# Editing a nanobody against a Mur ligase family protein

The target was a Mur ligase family glutamate ligase domain protein from Ecdysozoa.

Target sequence: MLAVAAVVQSLGLDLSKLPLALENFGVTKGRGSIHKAKYNGKCVHLIDDFYNANPASMKAAIRTLGTYSNRRKVALLGDMLELGNESVMFHTKLLDFIIECGTNKVYAVGKFMLELYRILPSNIKGTHFSDTNQPKSDLSNIVQNNDVILVKGSRGMEMNLIVQRFIVEY

Starting nanobody, numbered sequentially along the chain: QVQLQESGGGLVQAGGSLRLSCVASGRTISTDNVVWFRQAPGKERKFVAAIADDQTFFAESVKGRFTISRDNAKNTVHLQMNSLKPEDTAVYYCHSYGSDSYDHYWGKGTQVTVSS

All structures and effects on binding were computed rather than measured, with each outcome reflecting how a structure prediction model judged the interface.

1. The first variant, A52Y+F57Y, placed two tyrosines in the binder's CDR2. Ala52 had rested against target Pro121, and Phe57 against target Leu95, Asp96, Ile99 and Pro121. The variant underperformed in silico, so the starting design remained the baseline. No reliable binding pose emerged. The added bulk may have been hard to accommodate in this sequence, but neither edit could be blamed individually.

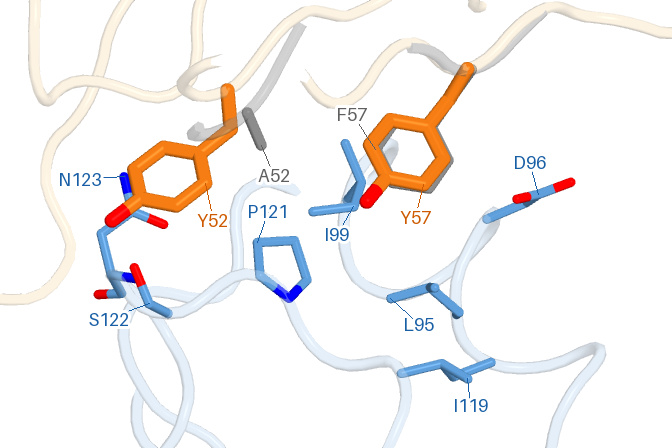
A52Y+F57Y laid onto the earlier pose, with old side chains in gray, new ones in orange, and target residues including Leu95, Ile99 and Pro121 in blue. Each close-up shows one of several predicted models, with close polar atoms joined by dashes; the text goes by what most predictions agree on, which may be fewer bonds.

2. D53T+Y97L altered two hydrogen-bonding residues. Asp53 in CDR2 had packed against target Pro121 and Ser122 and bonded to Ser122 and Asn123. Tyr97 in CDR3 had lain across target Gly102, Thr103 and Asn104, bonding to the backbone of Ile99 and Thr103. Predicted affinity decreased, and the edits were dropped. The model could not place this binder with confidence. Leucine lacks tyrosine's flat ring and hydroxyl, a plausible cost, although the branched threonine may also have contributed.

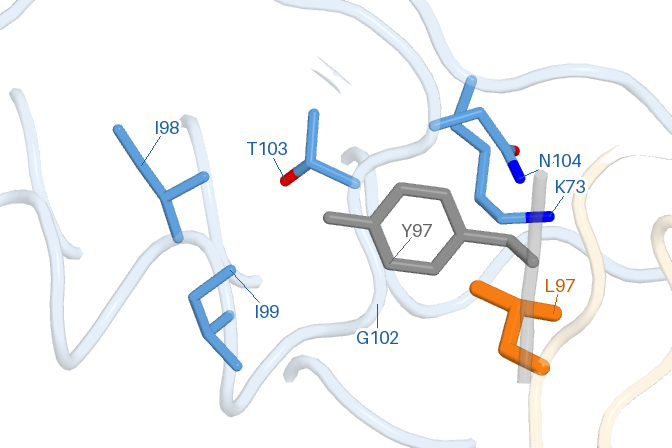
Y97L beside target Ile99, Gly102, Thr103 and Asn104.

3. In D32T+D53N, two binder aspartates became neutral. Asp32 in CDR1 had only grazed target Asn123, while Asp53 had engaged the target stretch from Pro121 to Asn123. This variant came out ahead in the prediction and became the baseline. Thr32 remained peripheral. Asn53 kept the hydrogen bonds to target Ser122 and Asn123 and added one to the Asn123 side chain, though it packed less closely and binder Tyr97 lost its bond to target Thr103. An amide can both donate and accept hydrogen bonds, which may have suited this polar loop, but removing charge at either position could also have helped.

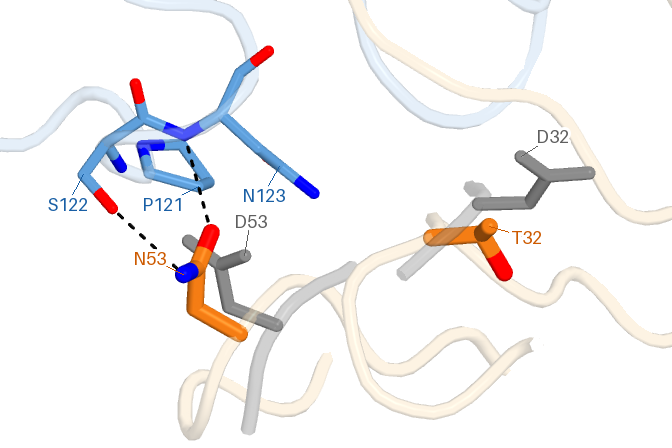
D32T+D53N beside target Pro121, Ser122 and Asn123.

4. A52Y+Y102P enlarged a CDR2 side chain and put proline into CDR3. Ala52 had touched only target Pro121, and Tyr102 had leaned on target Arg72. Predicted affinity increased greatly, and both edits were carried forward. Tyr52 now spanned target Ile99, Pro121, Asn123 and Ile124, while Pro102 met target Arg71. Binder Val35 and Phe47 gained packing against target Ile99, and Phe47 also reached target Asp96, although binder Thr31, Asn53 and Gln55 lost hydrogen bonding. The aromatic ring probably covered a largely nonpolar patch that alanine could not, and proline may have stiffened CDR3. Their separate contributions were not resolved.

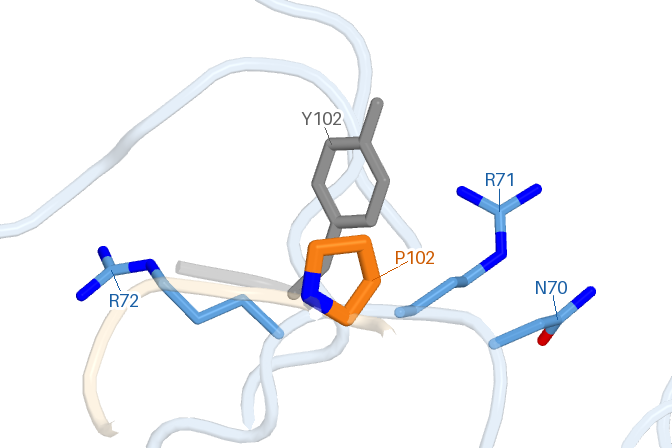
Y102P beside target Asn70, Arg71 and Arg72.

5. The next variant was A50P+P102R. Ala50 in CDR2 had made glancing contact with target Ile99, and Pro102 had sat against target Arg71. The pair was computed to be strongly unfavorable and was discarded. There was no trustworthy pose to inspect. Proline at position 50 could have distorted the backbone leading into CDR2, and arginine at 102 would have brought positive charge close to target Arg71 and Arg72.

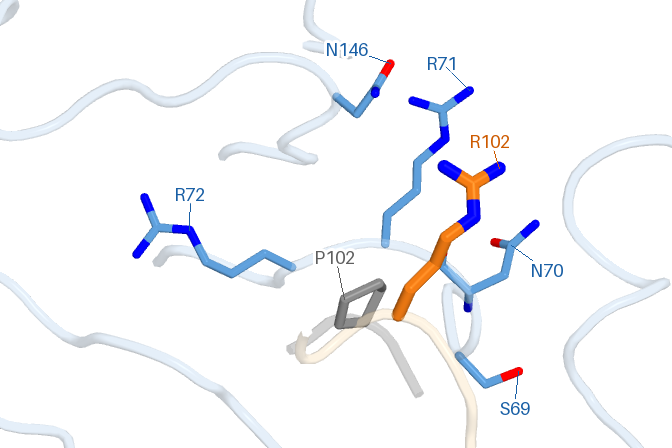
P102R laid onto the earlier pose, near target Asn70, Arg71 and Arg72.

6. S101K+P102R changed adjacent CDR3 residues. The backbone of Ser101 had hydrogen-bonded to target Asn104, next to the contact between Pro102 and target Arg71. The variant came out far behind in the prediction, leaving the baseline in place. Its binding position was uncertain. Charge repulsion was a reasonable inference, since two basic side chains had been added near target Arg71, Arg72 and Lys105, but losing proline's rigidity might also have mattered.

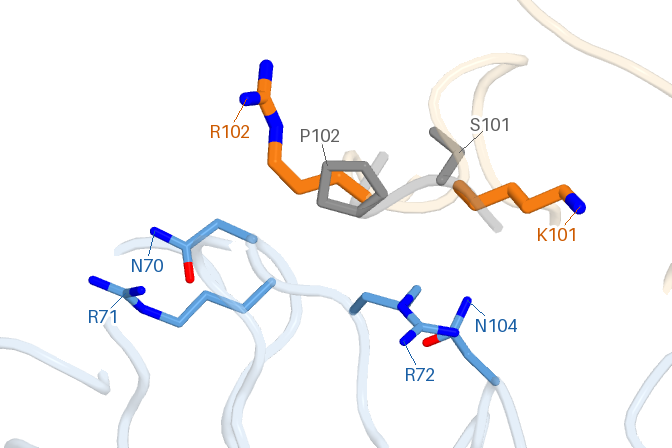
S101K+P102R laid onto the earlier pose, near target Arg71, Arg72 and Asn104.

7. N33D+S101G paired a CDR1 edit with one in CDR3. Asn33 had hydrogen-bonded to target Asn123, and Ser101 had bonded through its backbone to target Asn104. Predicted affinity decreased sharply, and neither edit was kept. The model found no convincing arrangement of the complex. Aspartate lacks the hydrogen-bond donor of asparagine's side chain, and glycine may have loosened the loop that presented the backbone to the target. Either could have accounted for the result.

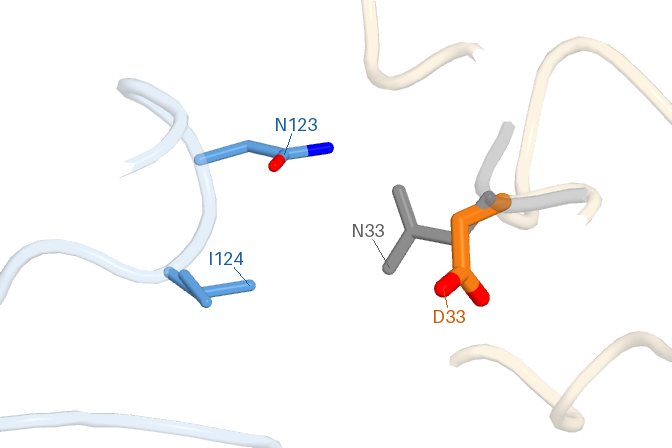
N33D laid onto the earlier pose, near target Asn123 and Ile124.

8. Y52N+S99W removed an aromatic residue from CDR2 and added one to CDR3. Tyr52 had covered target Ile99, Pro121, Asn123 and Ile124, while Ser99 had bonded to the backbone of target Asn123. This variant underperformed by a wide margin in silico and was set aside. With no dependable pose, the explanation stayed tentative: asparagine was probably too small and polar to replace the ring, and tryptophan could not reproduce serine's compact hydroxyl contact.

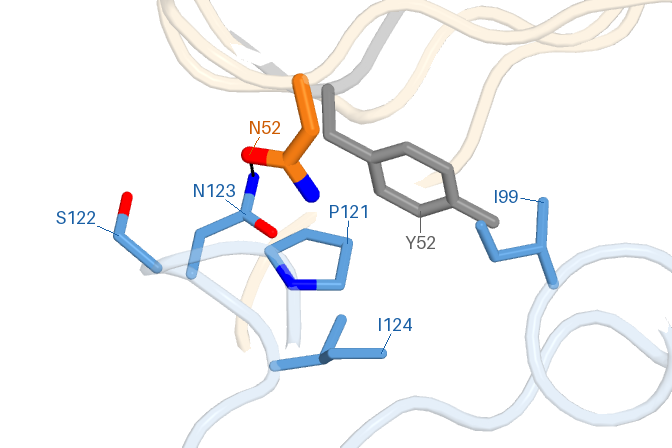
Y52N beside target Ile99, Pro121, Asn123 and Ile124.

9. The single edit D100Q replaced a CDR3 aspartate that had formed salt bridges with target Arg72 and Lys105. It was computed to be highly unfavorable, so Asp100 stayed. The binder could no longer be positioned reliably. Glutamine is both neutral and longer than aspartate, so the cost might have come from losing the salt bridges in this baseline, from fitting a longer side chain into the loop, or from both.

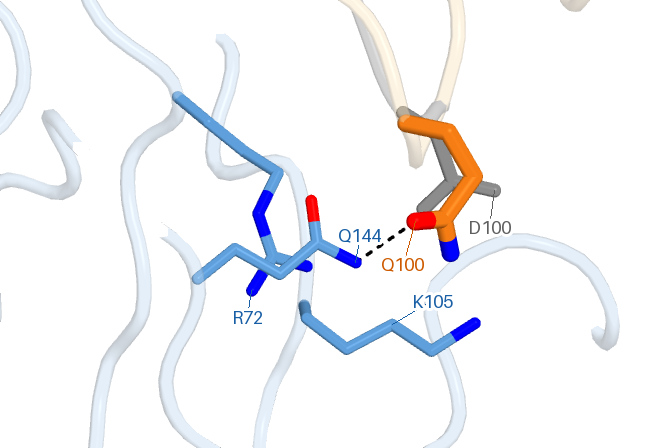
D100Q beside target Arg72, Lys105 and Gln144.

10. F57Y added a hydroxyl to the CDR2 ring that had packed against target Leu95, Ile99 and Pro121. The variant outperformed the baseline in silico and replaced it. Tyr57 touched the same residues, while binder Asp100 lost its salt bridge to target Arg72, so the contacts did not explain the gain. The binder now carried both tyrosines from variant 1, suggesting that their effect depended on the intervening edits at positions 32, 53 or 102.

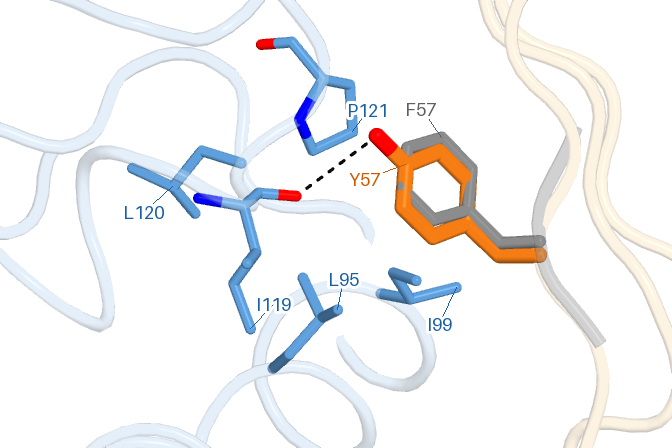
F57Y beside target Leu95, Ile99 and Pro121.

11. Y97W+P102Y enlarged two CDR3 residues. Tyr97 had lain over target Gly102, Thr103 and Asn104 and, in this baseline, again bonded to the Thr103 backbone. Pro102 had packed against target Arg71 and shared a backbone hydrogen bond with it. Predicted affinity decreased steeply, and the baseline stood. The pose shifted: Trp97 touched only target Gly102, and Tyr102 met target Arg71, Arg72 and Asn104 without the backbone bond. Binder Gly98 and Ser99 also lost their hydrogen bonds to the target. The larger rings probably pushed CDR3 out of alignment.

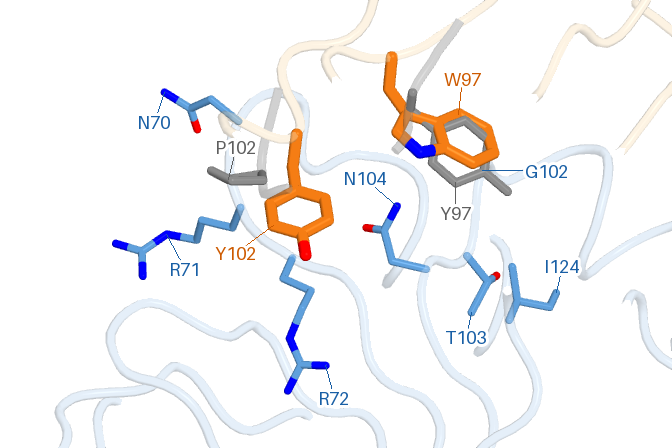
Y97W+P102Y beside target Arg71, Arg72, Gly102 and Asn104.

12. Y97E exchanged the binder ring that had covered target Gly102, Thr103 and Asn104 for a flexible acid. It came out far behind in the prediction and was not retained. No credible pose was obtained. Because this edit stood alone, it pointed directly to position 97, where glutamate presumably could supply neither the flat packing surface nor the hydroxyl that had bonded to the target backbone.

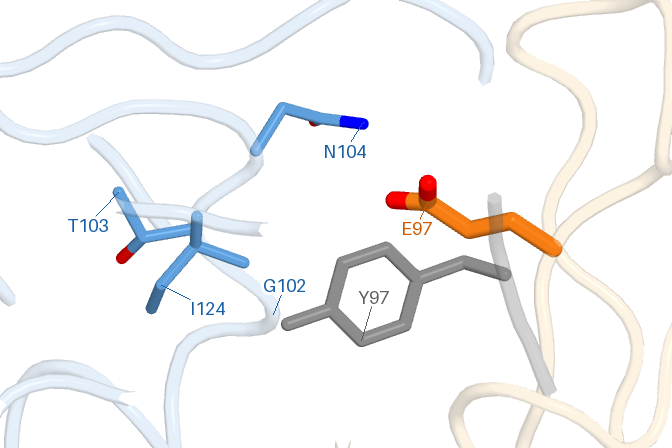
Y97E laid onto the earlier pose, near target Gly102, Thr103 and Asn104.

13. N53G+D100N removed a CDR2 side chain and neutralized one in CDR3. Asn53 had by now been packing against target Asn123, and Asp100 had kept its salt bridge to target Lys105. Predicted affinity was essentially unchanged, and the baseline was kept. Gly53 only brushed target Asn123, and Asn100 made marginal contact with target Arg72, Asn104 and Lys105. The remaining salt bridge therefore seemed dispensable. Asparagine preserves aspartate's size, which might explain the contrast with D100Q, although the surrounding sequences differed.

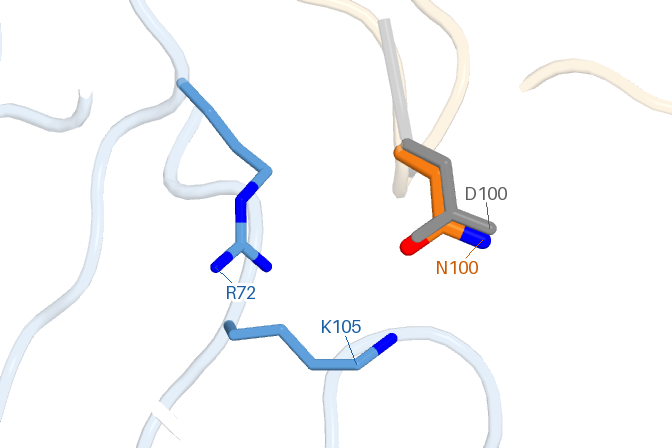
D100N near target Arg72 and Lys105, with the old binder laid onto the new pose.

14. S99W+S101H substituted rings for two CDR3 serines. Both serines had bonded through their backbones to target Asn104, and Ser99 had also packed against target Asn123 and bonded to its backbone. The combination was computed to be very unfavorable and was dropped. His101 kept its backbone bond, but Trp99 retained only the packing, and binder Asp100 lost its salt bridge to target Lys105. The missing hydrogen bonds suggested that tryptophan fitted poorly, though a cost from histidine could not be excluded.

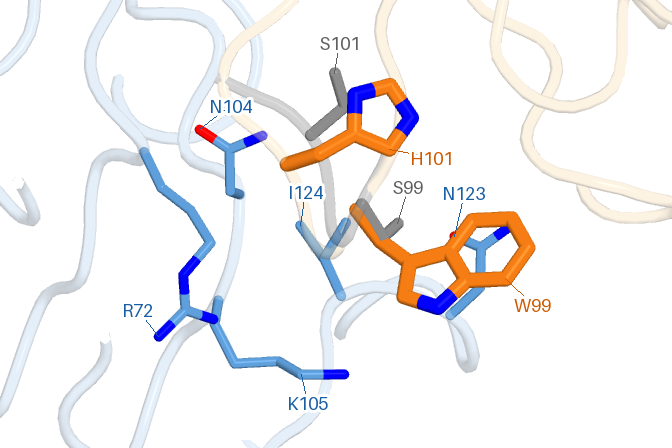
S99W+S101H beside target Asn104, Lys105 and Asn123.

15. Y52A+Y97A trimmed two binder side chains to methyl groups. Tyr52 had contacted target Ile99, Pro121, Asn123 and Ile124, and Tyr97 the target loop from Gly102 to Asn104. The variant underperformed heavily in silico, so both tyrosines stayed. The model did not settle on a pose, plausibly because alanine left both surfaces uncovered. Earlier designs had docked with Ala52, so that residue alone was unlikely to explain the loss of the pose.

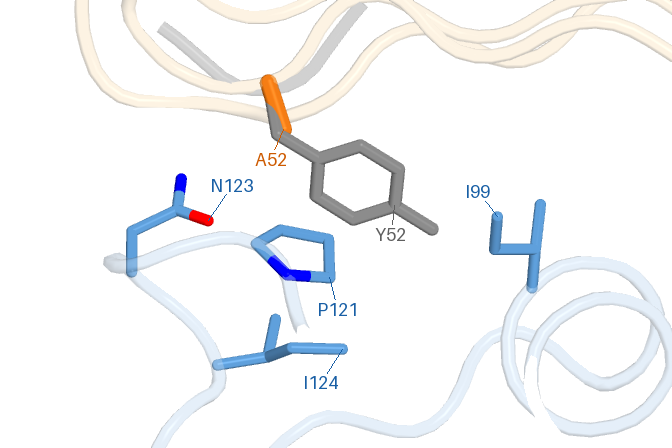
Y52A laid onto the earlier pose, near target Ile99, Pro121, Asn123 and Ile124.

16. N53G, now on its own, removed the CDR2 side chain that had rested against target Asn123. It came out about level in the prediction, and Asn53 was retained. Gly53 scarcely reached the target, implying that the asparagine contributed little at this stage. The result also made it unlikely that a benefit from glycine had masked a cost of D100N in variant 13.

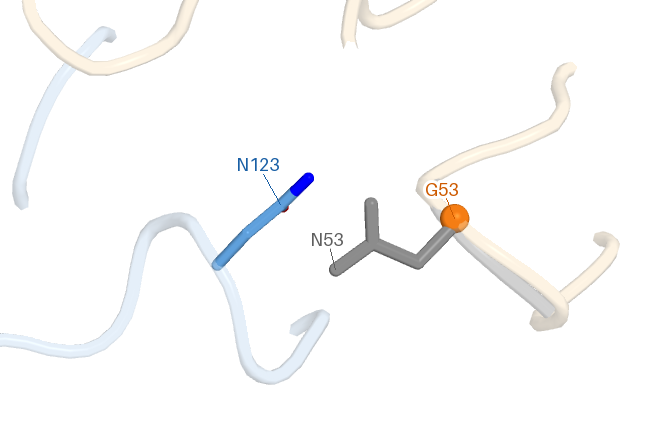
N53G beside target Asn123.

17. S99G+P102Y edited two CDR3 positions. Ser99 had hydrogen-bonded to target Asn104 and Asn123, while Pro102 had engaged target Arg71 through packing and a backbone bond. Predicted affinity decreased greatly, and the edits were discarded. The modelled complex was too uncertain to yield contacts. Both replacements allow more backbone freedom, and glycine also lacks serine's hydroxyl, so the loop may have held its binding shape less well.

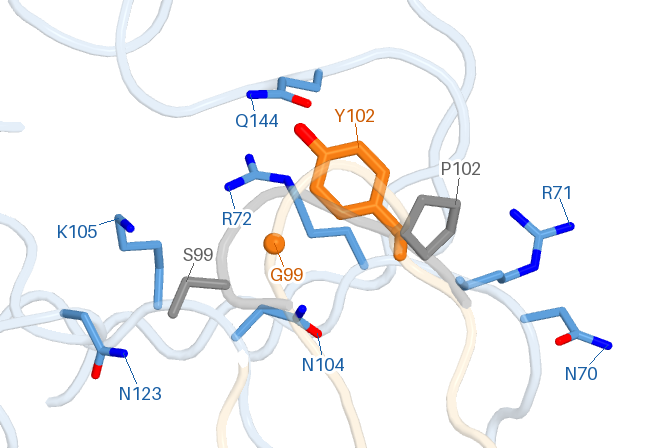
S99G+P102Y laid onto the earlier pose, near target Arg71, Arg72, Asn104 and Asn123.

The best design overall was variant 10, which carried D32T+A52Y+D53N+F57Y+Y102P and came out far ahead of the starting nanobody in the prediction, with a confidently modelled interface.

Final sequence: QVQLQESGGGLVQAGGSLRLSCVASGRTISTTNVVWFRQAPGKERKFVAAIYNDQTYFAESVKGRFTISRDNAKNTVHLQMNSLKPEDTAVYYCHSYGSDSPDHYWGKGTQVTVSS

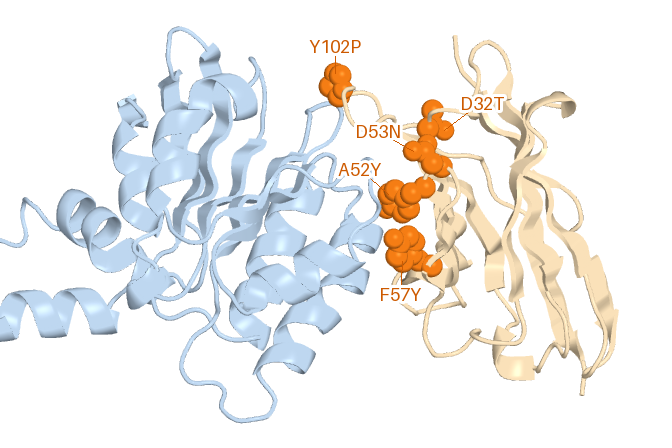
The whole final complex, with the target in pale blue, the binder in pale orange, and side chains that differ from the start as orange spheres.

Against this target, the predictions favored aromatic packing beside a compact, hydrogen-bonded CDR3. Binder Tyr52 and Tyr57 covered the largely nonpolar surface around target Ile99 and Pro121, although the pair was favorable only alongside the other retained edits. Binder Val35, Phe37 and Phe47 extended the packing along the target helix bearing Ile99 and Glu100, and binder Asn33 offered a neutral amide to target Asn123.

In CDR3, the predictions favored tyrosine at 97 over the target loop from Gly102 to Asn104, small residues at 98, 99 and 101 with backbones bonded to target Asn104, and proline at 102 against target Arg71. Binder position 53 tolerated glycine, and position 100 appeared to accept a short side chain with or without charge. Among single edits, glutamate at 97 and glutamine at 100 were the ones to avoid. Paired edits argued, less specifically, against shrinking Tyr52 or Tyr97, placing tryptophan at 97 or 99, introducing aspartate at 33 or proline at 50, loosening CDR3 with further glycines, and setting positive charge at 101 or 102 opposite the target's arginines.